# Side-chain mutations in a minibinder against a Methanosarcina DUF2795 protein

The target is a DUF2795 domain-containing protein from Methanosarcina.

Target sequence: MQASSAAEVQSSMQEAVQAFREIRYPVTKNQLIEKAKSMNARSEVIQAIEGIPDREYNNAADVLKQFEGIQRAIEALRELKYPSTKSQLIEHAKKHDARSEVIRALEKFPDREYNNTADVLMEFRGKFQSQ

Starting binder sequence: SRLKELKKQYKKYKKIFKKLVKKALKIDKKLEKDPDNEELQEELVETAFKGIVAHHGAYSRVLQIDAVKEALQ

Structure prediction before any mutation:
């Protein structure tokens, strides 16, 4: 059972990598999401891709780099105590040397209380590239 | 404790993610000089996908840490 489960995970990863090799760049965000779904990517991975800017991506490095924004947001909000208002989120992020892109994303947040980390991270989706 | 273990796992995935981003950018630069190199093209895709998986590992641990903290209140 354990060996079968590990082999199944490895096989799923290999199939996902092979499908990504078949992507012809440039691609849009929606095309990346559609491909990830066809590869049976976990819903959390698909949700991560949904959080990147809605633009064309020129190669796989370009795609990967977009997750740096979300990862920087996670670091900027470490040890934050909840509940927190939008202003408290921004103040905390600045105190933790957040990049300007993180601050600009926070400024787009609705003016309400945020109750936990999941609440805040969900709000970051679609907020990194203002256009 | 569960919280301590989750924090260790978060740090591990974050470190892996940062390494994979740096590696992907290096491969991308090599491809600028050698755009038809199929081995580099394949390595870039694999590196990028592994990076997304590592990011998910870090992201999910942050959510689990938050859930554990709430249960301890």
């Amino acid at each position: 059972m354990q060996a079968s489960s590990a082999a199944e995970v490895q096989s799923s990863m290999q199939e996902a990598v092979q499908a990504f090799r078949e992507i012809r760049y440039p691609v849009t965000k929606n095309q990346l999401i559609e491909k990830a779904k066809s590869m049976n990517a976990r819903s959390e991975v698909i949700q991560a891709i949904e959080g990147i800017p809605d633009r064309e991506y020129n190669n796989a490095a370009d795609v990967l780099k977009q997750f740096e924004g979300i990862q920087r947001a996670i670091e900027a909000l470490r040890e934050l105590k909840y509940p927190s208002t939008k202003s408290q989120l921004i103040e905390h992020a600045k105190k933790h040397d957040a990049r300007s892109e993180v601050i600009r994303a926070l400024e787009k947040f609705p003016d309400r209380e945020y109750n936990n980390t999941a609440d805040v991270l969900m709000e970051f989706r679609g907020k990194f590239q203002s256009q | 404790s569960r919280l301590k273990e989750l924090k260790k796992q978060y740090k591990k995935y974050k470190k892996i993610f940062k390494k994979l981003v740096k590696k992907a950018l290096k491969i991308d630069k090599k491809l600028e000089k050698d755009p038809d190199n199929e081995e580099l093209q394949e390595e870039l895709v694999e590196t990028a996908f592994k990076g997304i998986v590592a990011h998910h590992g870090a992201y999910s641990r942050v959510l689990q840490i938050d859930a554990v903290k709430e249960a301890l209140q």

All structures and binding effects described here are computed, and experiments might show something different.

## 1. His55 to Phe

Mutating His55 to Phe in binder helix 2 leaves predicted binding about the same. Both rings rest against the target's Phe67 and Ile70, but only histidine hydrogen bonds to target Gln71. That bond may be dispensable, or the more hydrophobic ring may compensate for its loss. The starting design remains the parent.

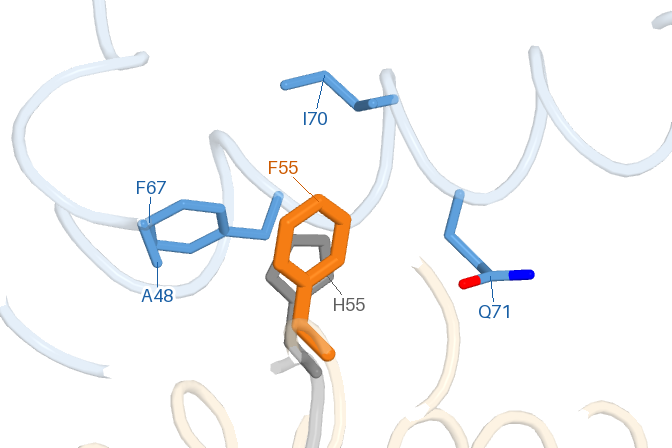
His55 to Phe near target Phe67, Ile70 and Gln71, with the old side chain gray, the new one orange and target residues blue. Each close-up shows one of several predicted models, with close polar atoms joined by dashes; the description keeps to bonds found in a majority of the models.

## 2. His56 to Lys

The mutation of His56 to Lys, also in helix 2, is predicted to be tolerated. Lysine lies against target Glu44 as histidine does, and the binder's His55 gains packing with target Gln71. Although the charges are complementary, no salt bridge to Glu44 appears, and the parent is kept.

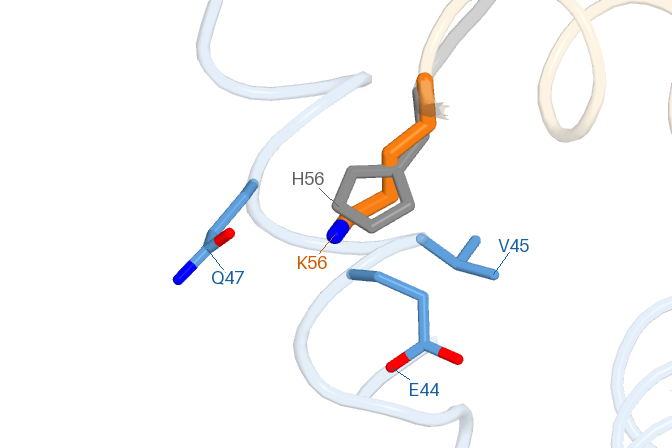
His56 to Lys beside target Glu44, Val45 and Gln47.

## 3. Thr47 to Leu and Ala58 to Asn

With Thr47 mutated to Leu and Ala58 to Asn in helix 2, predicted binding is weaker. Binder position 47 only grazes target Leu64 in either form, while Asn58 hydrogen bonds to target Gln71, which alanine scarcely reaches.

Elsewhere, binder Tyr10 loses its hydrogen bonds to target Gln71 and Glu75, and binder Lys14 loses its salt bridge to Glu75. New contacts from binder Lys18 to Glu75 and from binder Leu25 to target Lys65 apparently do not compensate. Asn58 may compete with Tyr10 for Gln71, but neither mutation is isolated here, and both are discarded.

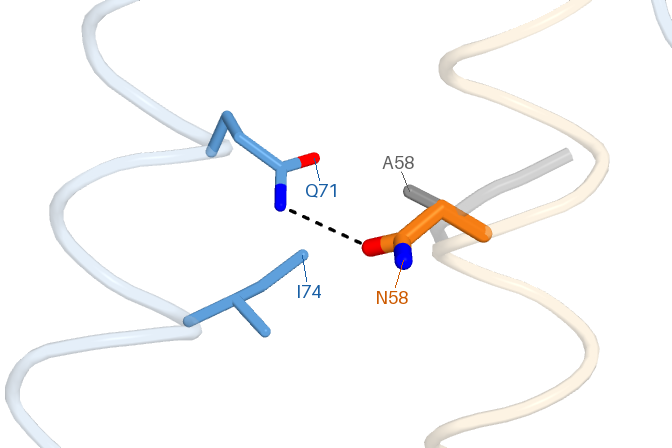
Ala58 to Asn near target Gln71 and Ile74.

## 4. Ile52 to Leu

Changing Ile52 to Leu in helix 2 is predicted to be damaging. Isoleucine sits against the target's Val45 and Phe67, whereas the leucine variant cannot be placed reliably on the target. Since the side chains are isomers, this hydrophobic site may depend on shape, including where the chain branches. Ile52 stays.

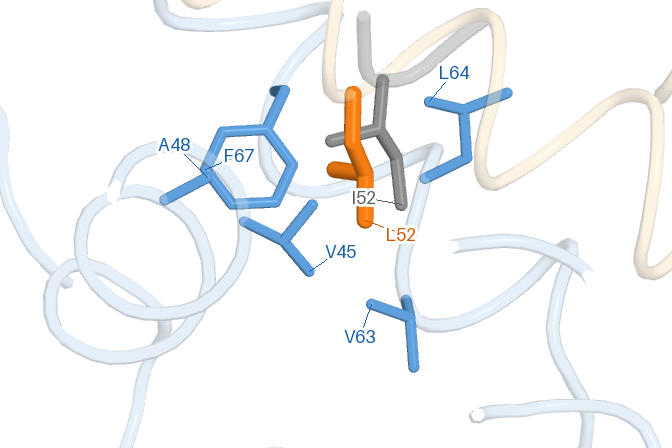
Ile52 to Leu among target Val45, Ala48, Val63, Leu64 and Phe67.

## 5. Ala58 to Lys

Predicted binding is much weaker when Ala58 becomes Lys. The parent's methyl group, on helix 2, lies just within reach of target Gln71, and the variant has no dependable binding geometry. A long, charged side chain probably cannot be accommodated here. Together with variant 3, this suggests that the position needs to be small, and alanine is retained.

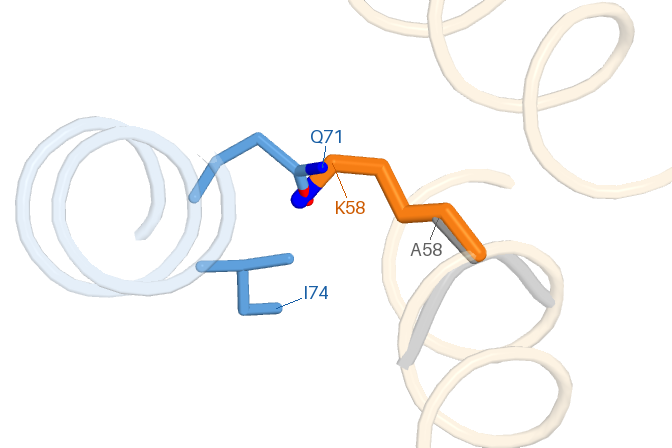
Ala58 to Lys near target Gln71 and Ile74, with the variant superimposed on the parent's pose.

## 6. Lys18 to Phe

Mutating Lys18 to Phe in binder helix 1 is predicted to be advantageous. Lysine makes no persistent contact with the target, but the phenyl ring settles against target Gln71 and Arg72. Binder His55 also gains packing with Gln71, while binder Asp66 loses packing with target Thr117.

Long polar side chains offer methylene groups and flat ends that an aromatic ring can cover, which plausibly explains the gain. This variant becomes the parent.

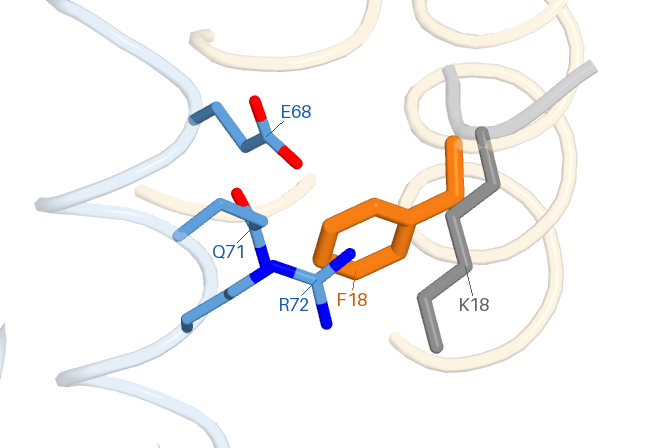
Lys18 to Phe beside target Glu68, Gln71 and Arg72.

## 7. Lys14 to Thr and Phe17 to Trp

Together, the helix 1 mutations Lys14 to Thr and Phe17 to Trp are predicted to be severely damaging. In the parent, Lys14 forms a salt bridge with target Glu75, and Phe17 nestles against target Phe67, Glu68 and Gln71. The variant's placement is too uncertain to assign contacts. Threonine cannot supply the charge and tryptophan may be too bulky, so either or both could be responsible. Neither is adopted.

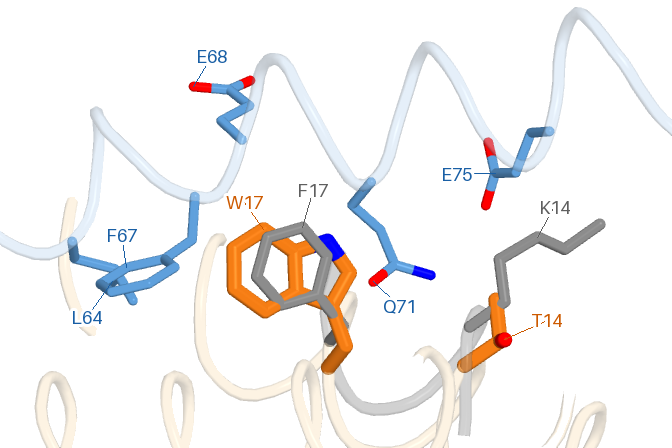
Phe17 to Trp and Lys14 to Thr facing target Leu64, Phe67, Glu68, Gln71 and Glu75.

## 8. Val21 to Ala and Leu25 to Lys

Combining Val21 to Ala with Leu25 to Lys in helix 1 has little effect on predicted binding. Valine contacts target Leu64 and Glu68, whereas alanine only brushes Leu64. Binder position 25 exchanges packing against target Lys65 for a salt bridge with Glu68. The new ion pair may offset the lost packing, or both changes may be minor. The parent is unchanged.

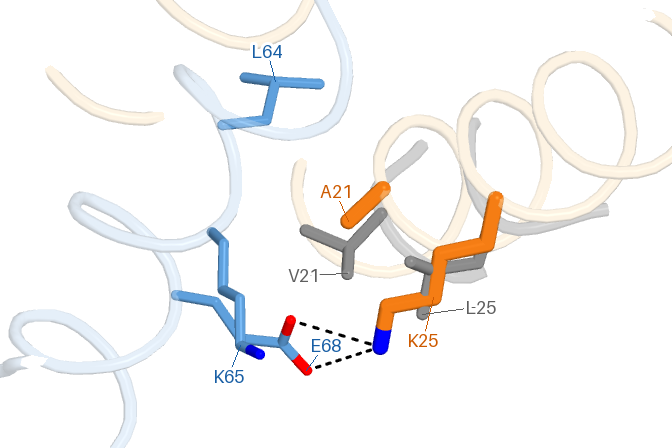
Val21 to Ala and Leu25 to Lys opposite target Leu64, Lys65 and Glu68.

## 9. Val45 to Asn

Predicted binding is much stronger after Val45 in helix 2 is mutated to Asn. Valine simply leans on target Phe20. Asparagine instead hydrogen bonds to the backbone of target Phe20, Arg21 and Ile23, and also lies against Arg21.

Here a target helix gives way to a loop, an arrangement that often leaves backbone groups without partners. A short amide can satisfy such groups as valine cannot, and this is the likely source of the improvement. The variant, which keeps Phe18, is the new parent.

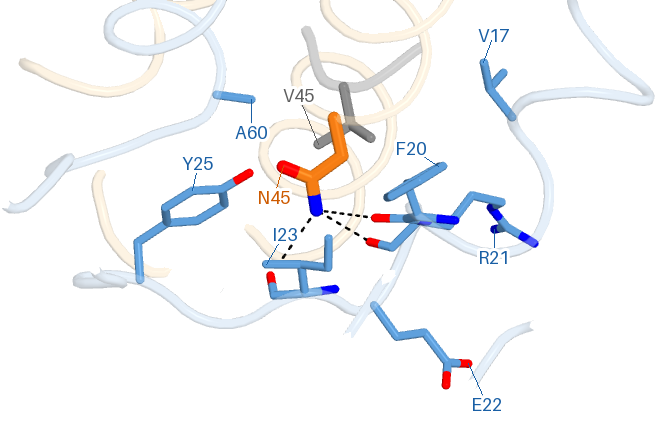
Val45 to Asn near target Phe20, Arg21, Glu22, Ile23 and Tyr25.

## 10. Leu25 to Asp and Tyr59 to Arg

The pairing of Leu25 to Asp in helix 1 with Tyr59 to Arg in helix 2 gives stronger predicted binding. Leu25 has no lasting target contact in this parent, whereas aspartate forms a salt bridge with target Lys65. Arg59 keeps tyrosine's contact with target Leu121 and trades Ile70 for Ile74, presumably using its aliphatic stem.

Binder Tyr10 loses packing with target Glu75, as does binder Lys50 with target Met13. The net gain cannot be assigned to either mutation alone, and both join Phe18 and Asn45 in the parent.

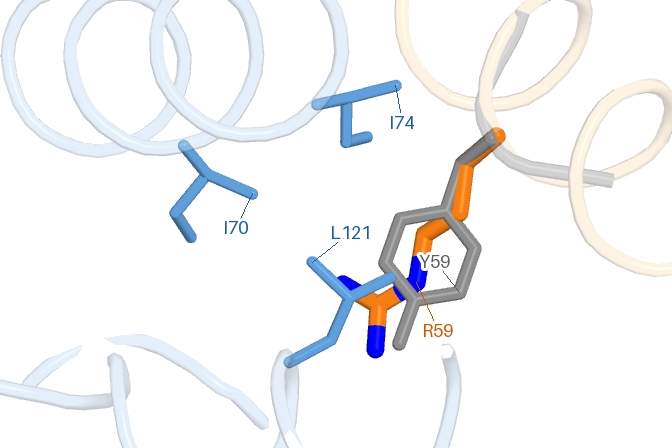
Tyr59 to Arg near target Ile70, Ile74 and Leu121.

## 11. His56 to Lys

In this parent, His56 to Lys is again predicted to be neutral. Lysine preserves the contact with target Glu44 and reaches target Ala48. Binder Lys50 gains contacts with target Met13 and Val17, while binder Val21 and Phe49 lose theirs with target Glu68 and Ala16, respectively. These shifts bring no evident net benefit, so His56 remains.

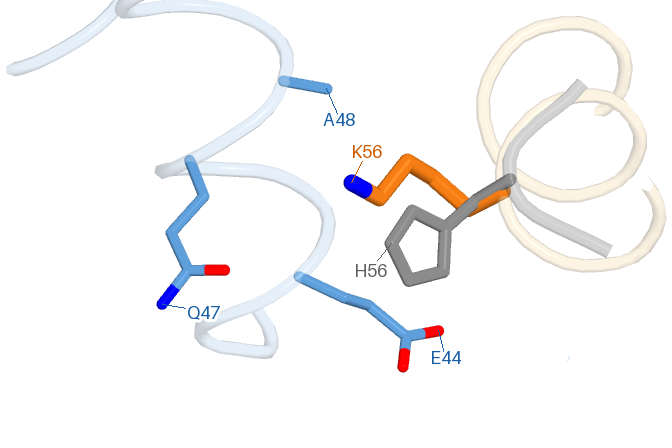
His56 to Lys beside target Glu44, Gln47 and Ala48.

## 12. Phe17 to Ala and Val53 to Asn

Mutating Phe17 to Ala in helix 1 and Val53 to Asn in helix 2 weakens predicted binding. Alanine keeps none of the ring's contacts with target Leu64, Phe67, Glu68 and Gln71. Binder His55 also loses its packing with target Ile70 and its hydrogen bond to Gln71. Binder position 53 touches target Val45 only marginally before and after. Removal of the ring is therefore the likelier cause, though it is not tested alone, and the variant is set aside.

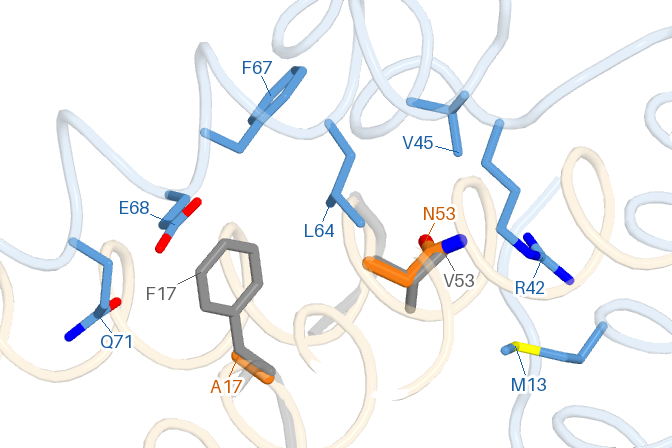
Phe17 to Ala and Val53 to Asn, with target residues including Val45, Leu64, Phe67, Glu68 and Gln71.

## 13. Lys15 to Arg

Lys15 to Arg, in helix 1, makes no appreciable difference to predicted binding. Neither side chain engages the target consistently, and the positive charge is conserved, so there is little for the interface to respond to. The parent stands.

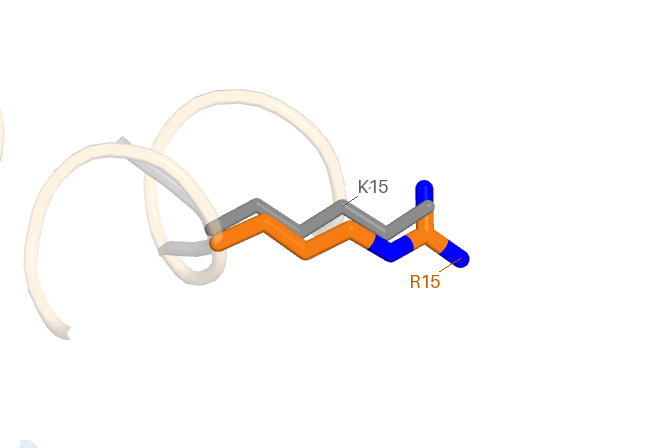
Lys15 to Arg, with no target residue close enough to be drawn.

## 14. Asp66 to Glu

Lengthening Asp66 to Glu in helix 2 is predicted to be tolerated. Both carboxylates hydrogen bond to the side chain and backbone of target Thr117, and glutamate adds packing against Thr117 and target Asn116. The shared hydrogen bonds seem to matter more than the extra reach. Asp66 is kept.

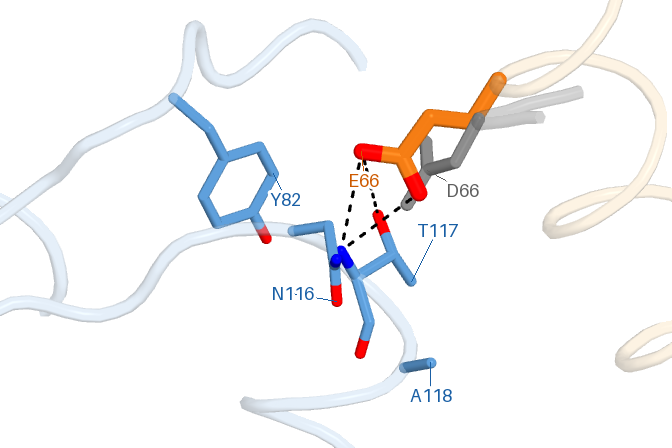
Asp66 to Glu near target Tyr82, Asn116, Thr117 and Ala118.

## 15. Glu43 to Asp

Shortening Glu43 to Asp in helix 2 leaves predicted binding essentially level. Glutamate makes only glancing contact with target Arg21, while aspartate forms a salt bridge with it. The parent's Glu42 and Glu46 already pair with this arginine, so another acid may have little to add. The mutation is not carried forward.

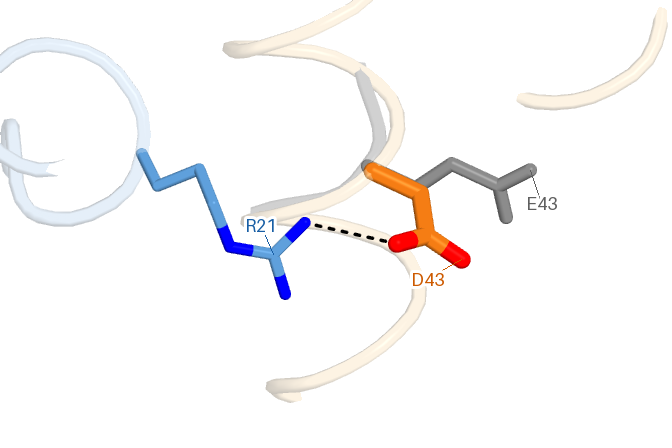
Glu43 to Asp beside target Arg21.

## 16. Asp25 to Lys

Reversing the charge of Asp25 by mutation to Lys is predicted to be tolerated. The salt bridge from this helix 1 position switches from target Lys65 to Glu68, although lysine also approaches the like charges of target Arg72 and Arg99. Binder Phe49 gains contact with target Met39.

With partners of both signs nearby, either charge appears to serve. The improvement in variant 10 therefore probably does not require an acid at this position, but Asp25 stays in the parent.

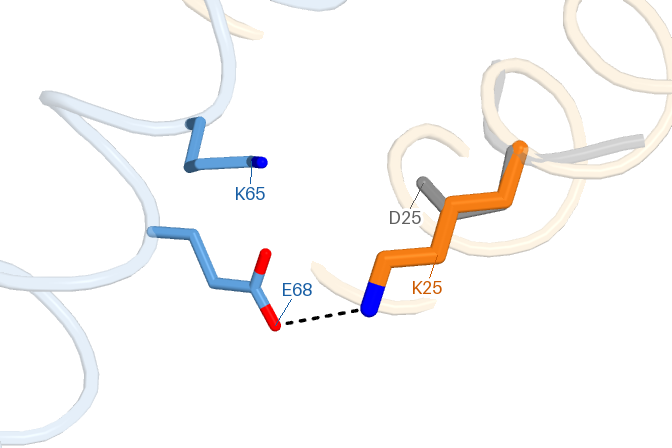
Asp25 to Lys opposite target Lys65 and Glu68.

## 17. Lys7 to Arg

Predicted binding is about the same with Lys7 mutated to Arg in helix 1. Each forms a salt bridge with Glu79 in a target loop, suggesting that either basic group suits the site. Lys7 is retained.

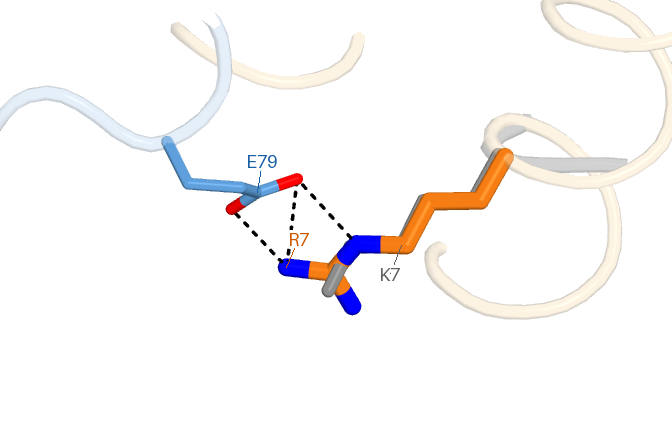
Lys7 to Arg beside target Glu79.

## The final design and what the target favors

The best design is variant 10, which carries Lys18 to Phe, Leu25 to Asp, Val45 to Asn and Tyr59 to Arg. Its predicted binding is much stronger than that of the starting design, and its interface is modelled with confidence.

Final binder sequence: SRLKELKKQYKKYKKIFFKLVKKADKIDKKLEKDPDNEELQEELNETAFKGIVAHHGARSRVLQIDAVKEALQ

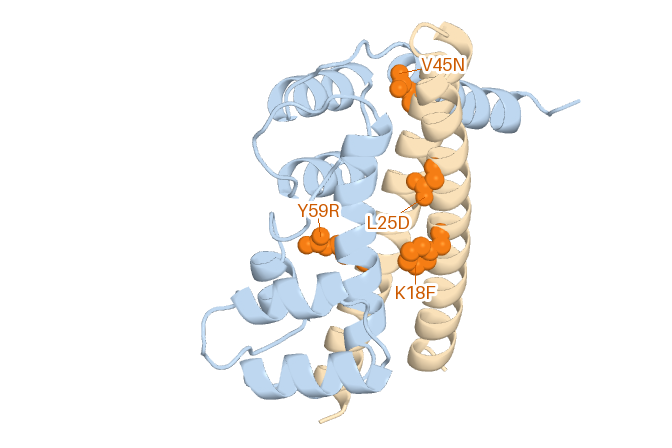
The final complex, with the target pale blue, the binder pale orange and side chains that differ from the start shown as orange spheres.

The predictions favor a closely fitted hydrophobic center, with binder Phe17 against target Leu64, Phe67, Glu68 and Gln71, binder Ile52 against Phe67, and a small residue at binder position 58. Binder Phe49 covers target Ala16, Val17 and Phe20, though it is never varied. The clearest gains come from a short amide at binder position 45, bonding to the target backbone from Phe20 to Ile23, and an aromatic ring at position 18, covering target Gln71 and Arg72. Arg59, lying on target Ile74 and Leu121, is favored in combination with Asp25.

Polar contacts complete the modelled interface. Binder Tyr10 and Lys14 engage target Glu75, and variants that lose these interactions or replace Lys14 fare worse, although other changes accompany them. There is more freedom elsewhere in the binder: position 7 accepts either lysine or arginine, 66 either acid, 25 either charge, 55 histidine or phenylalanine, and 56 histidine or lysine.

The predictions argue against leucine at binder position 52, against enlarging Ala58 and, less directly, against making Phe17 larger or smaller. They also give little reason to add acids around target Arg21 once it already has partners.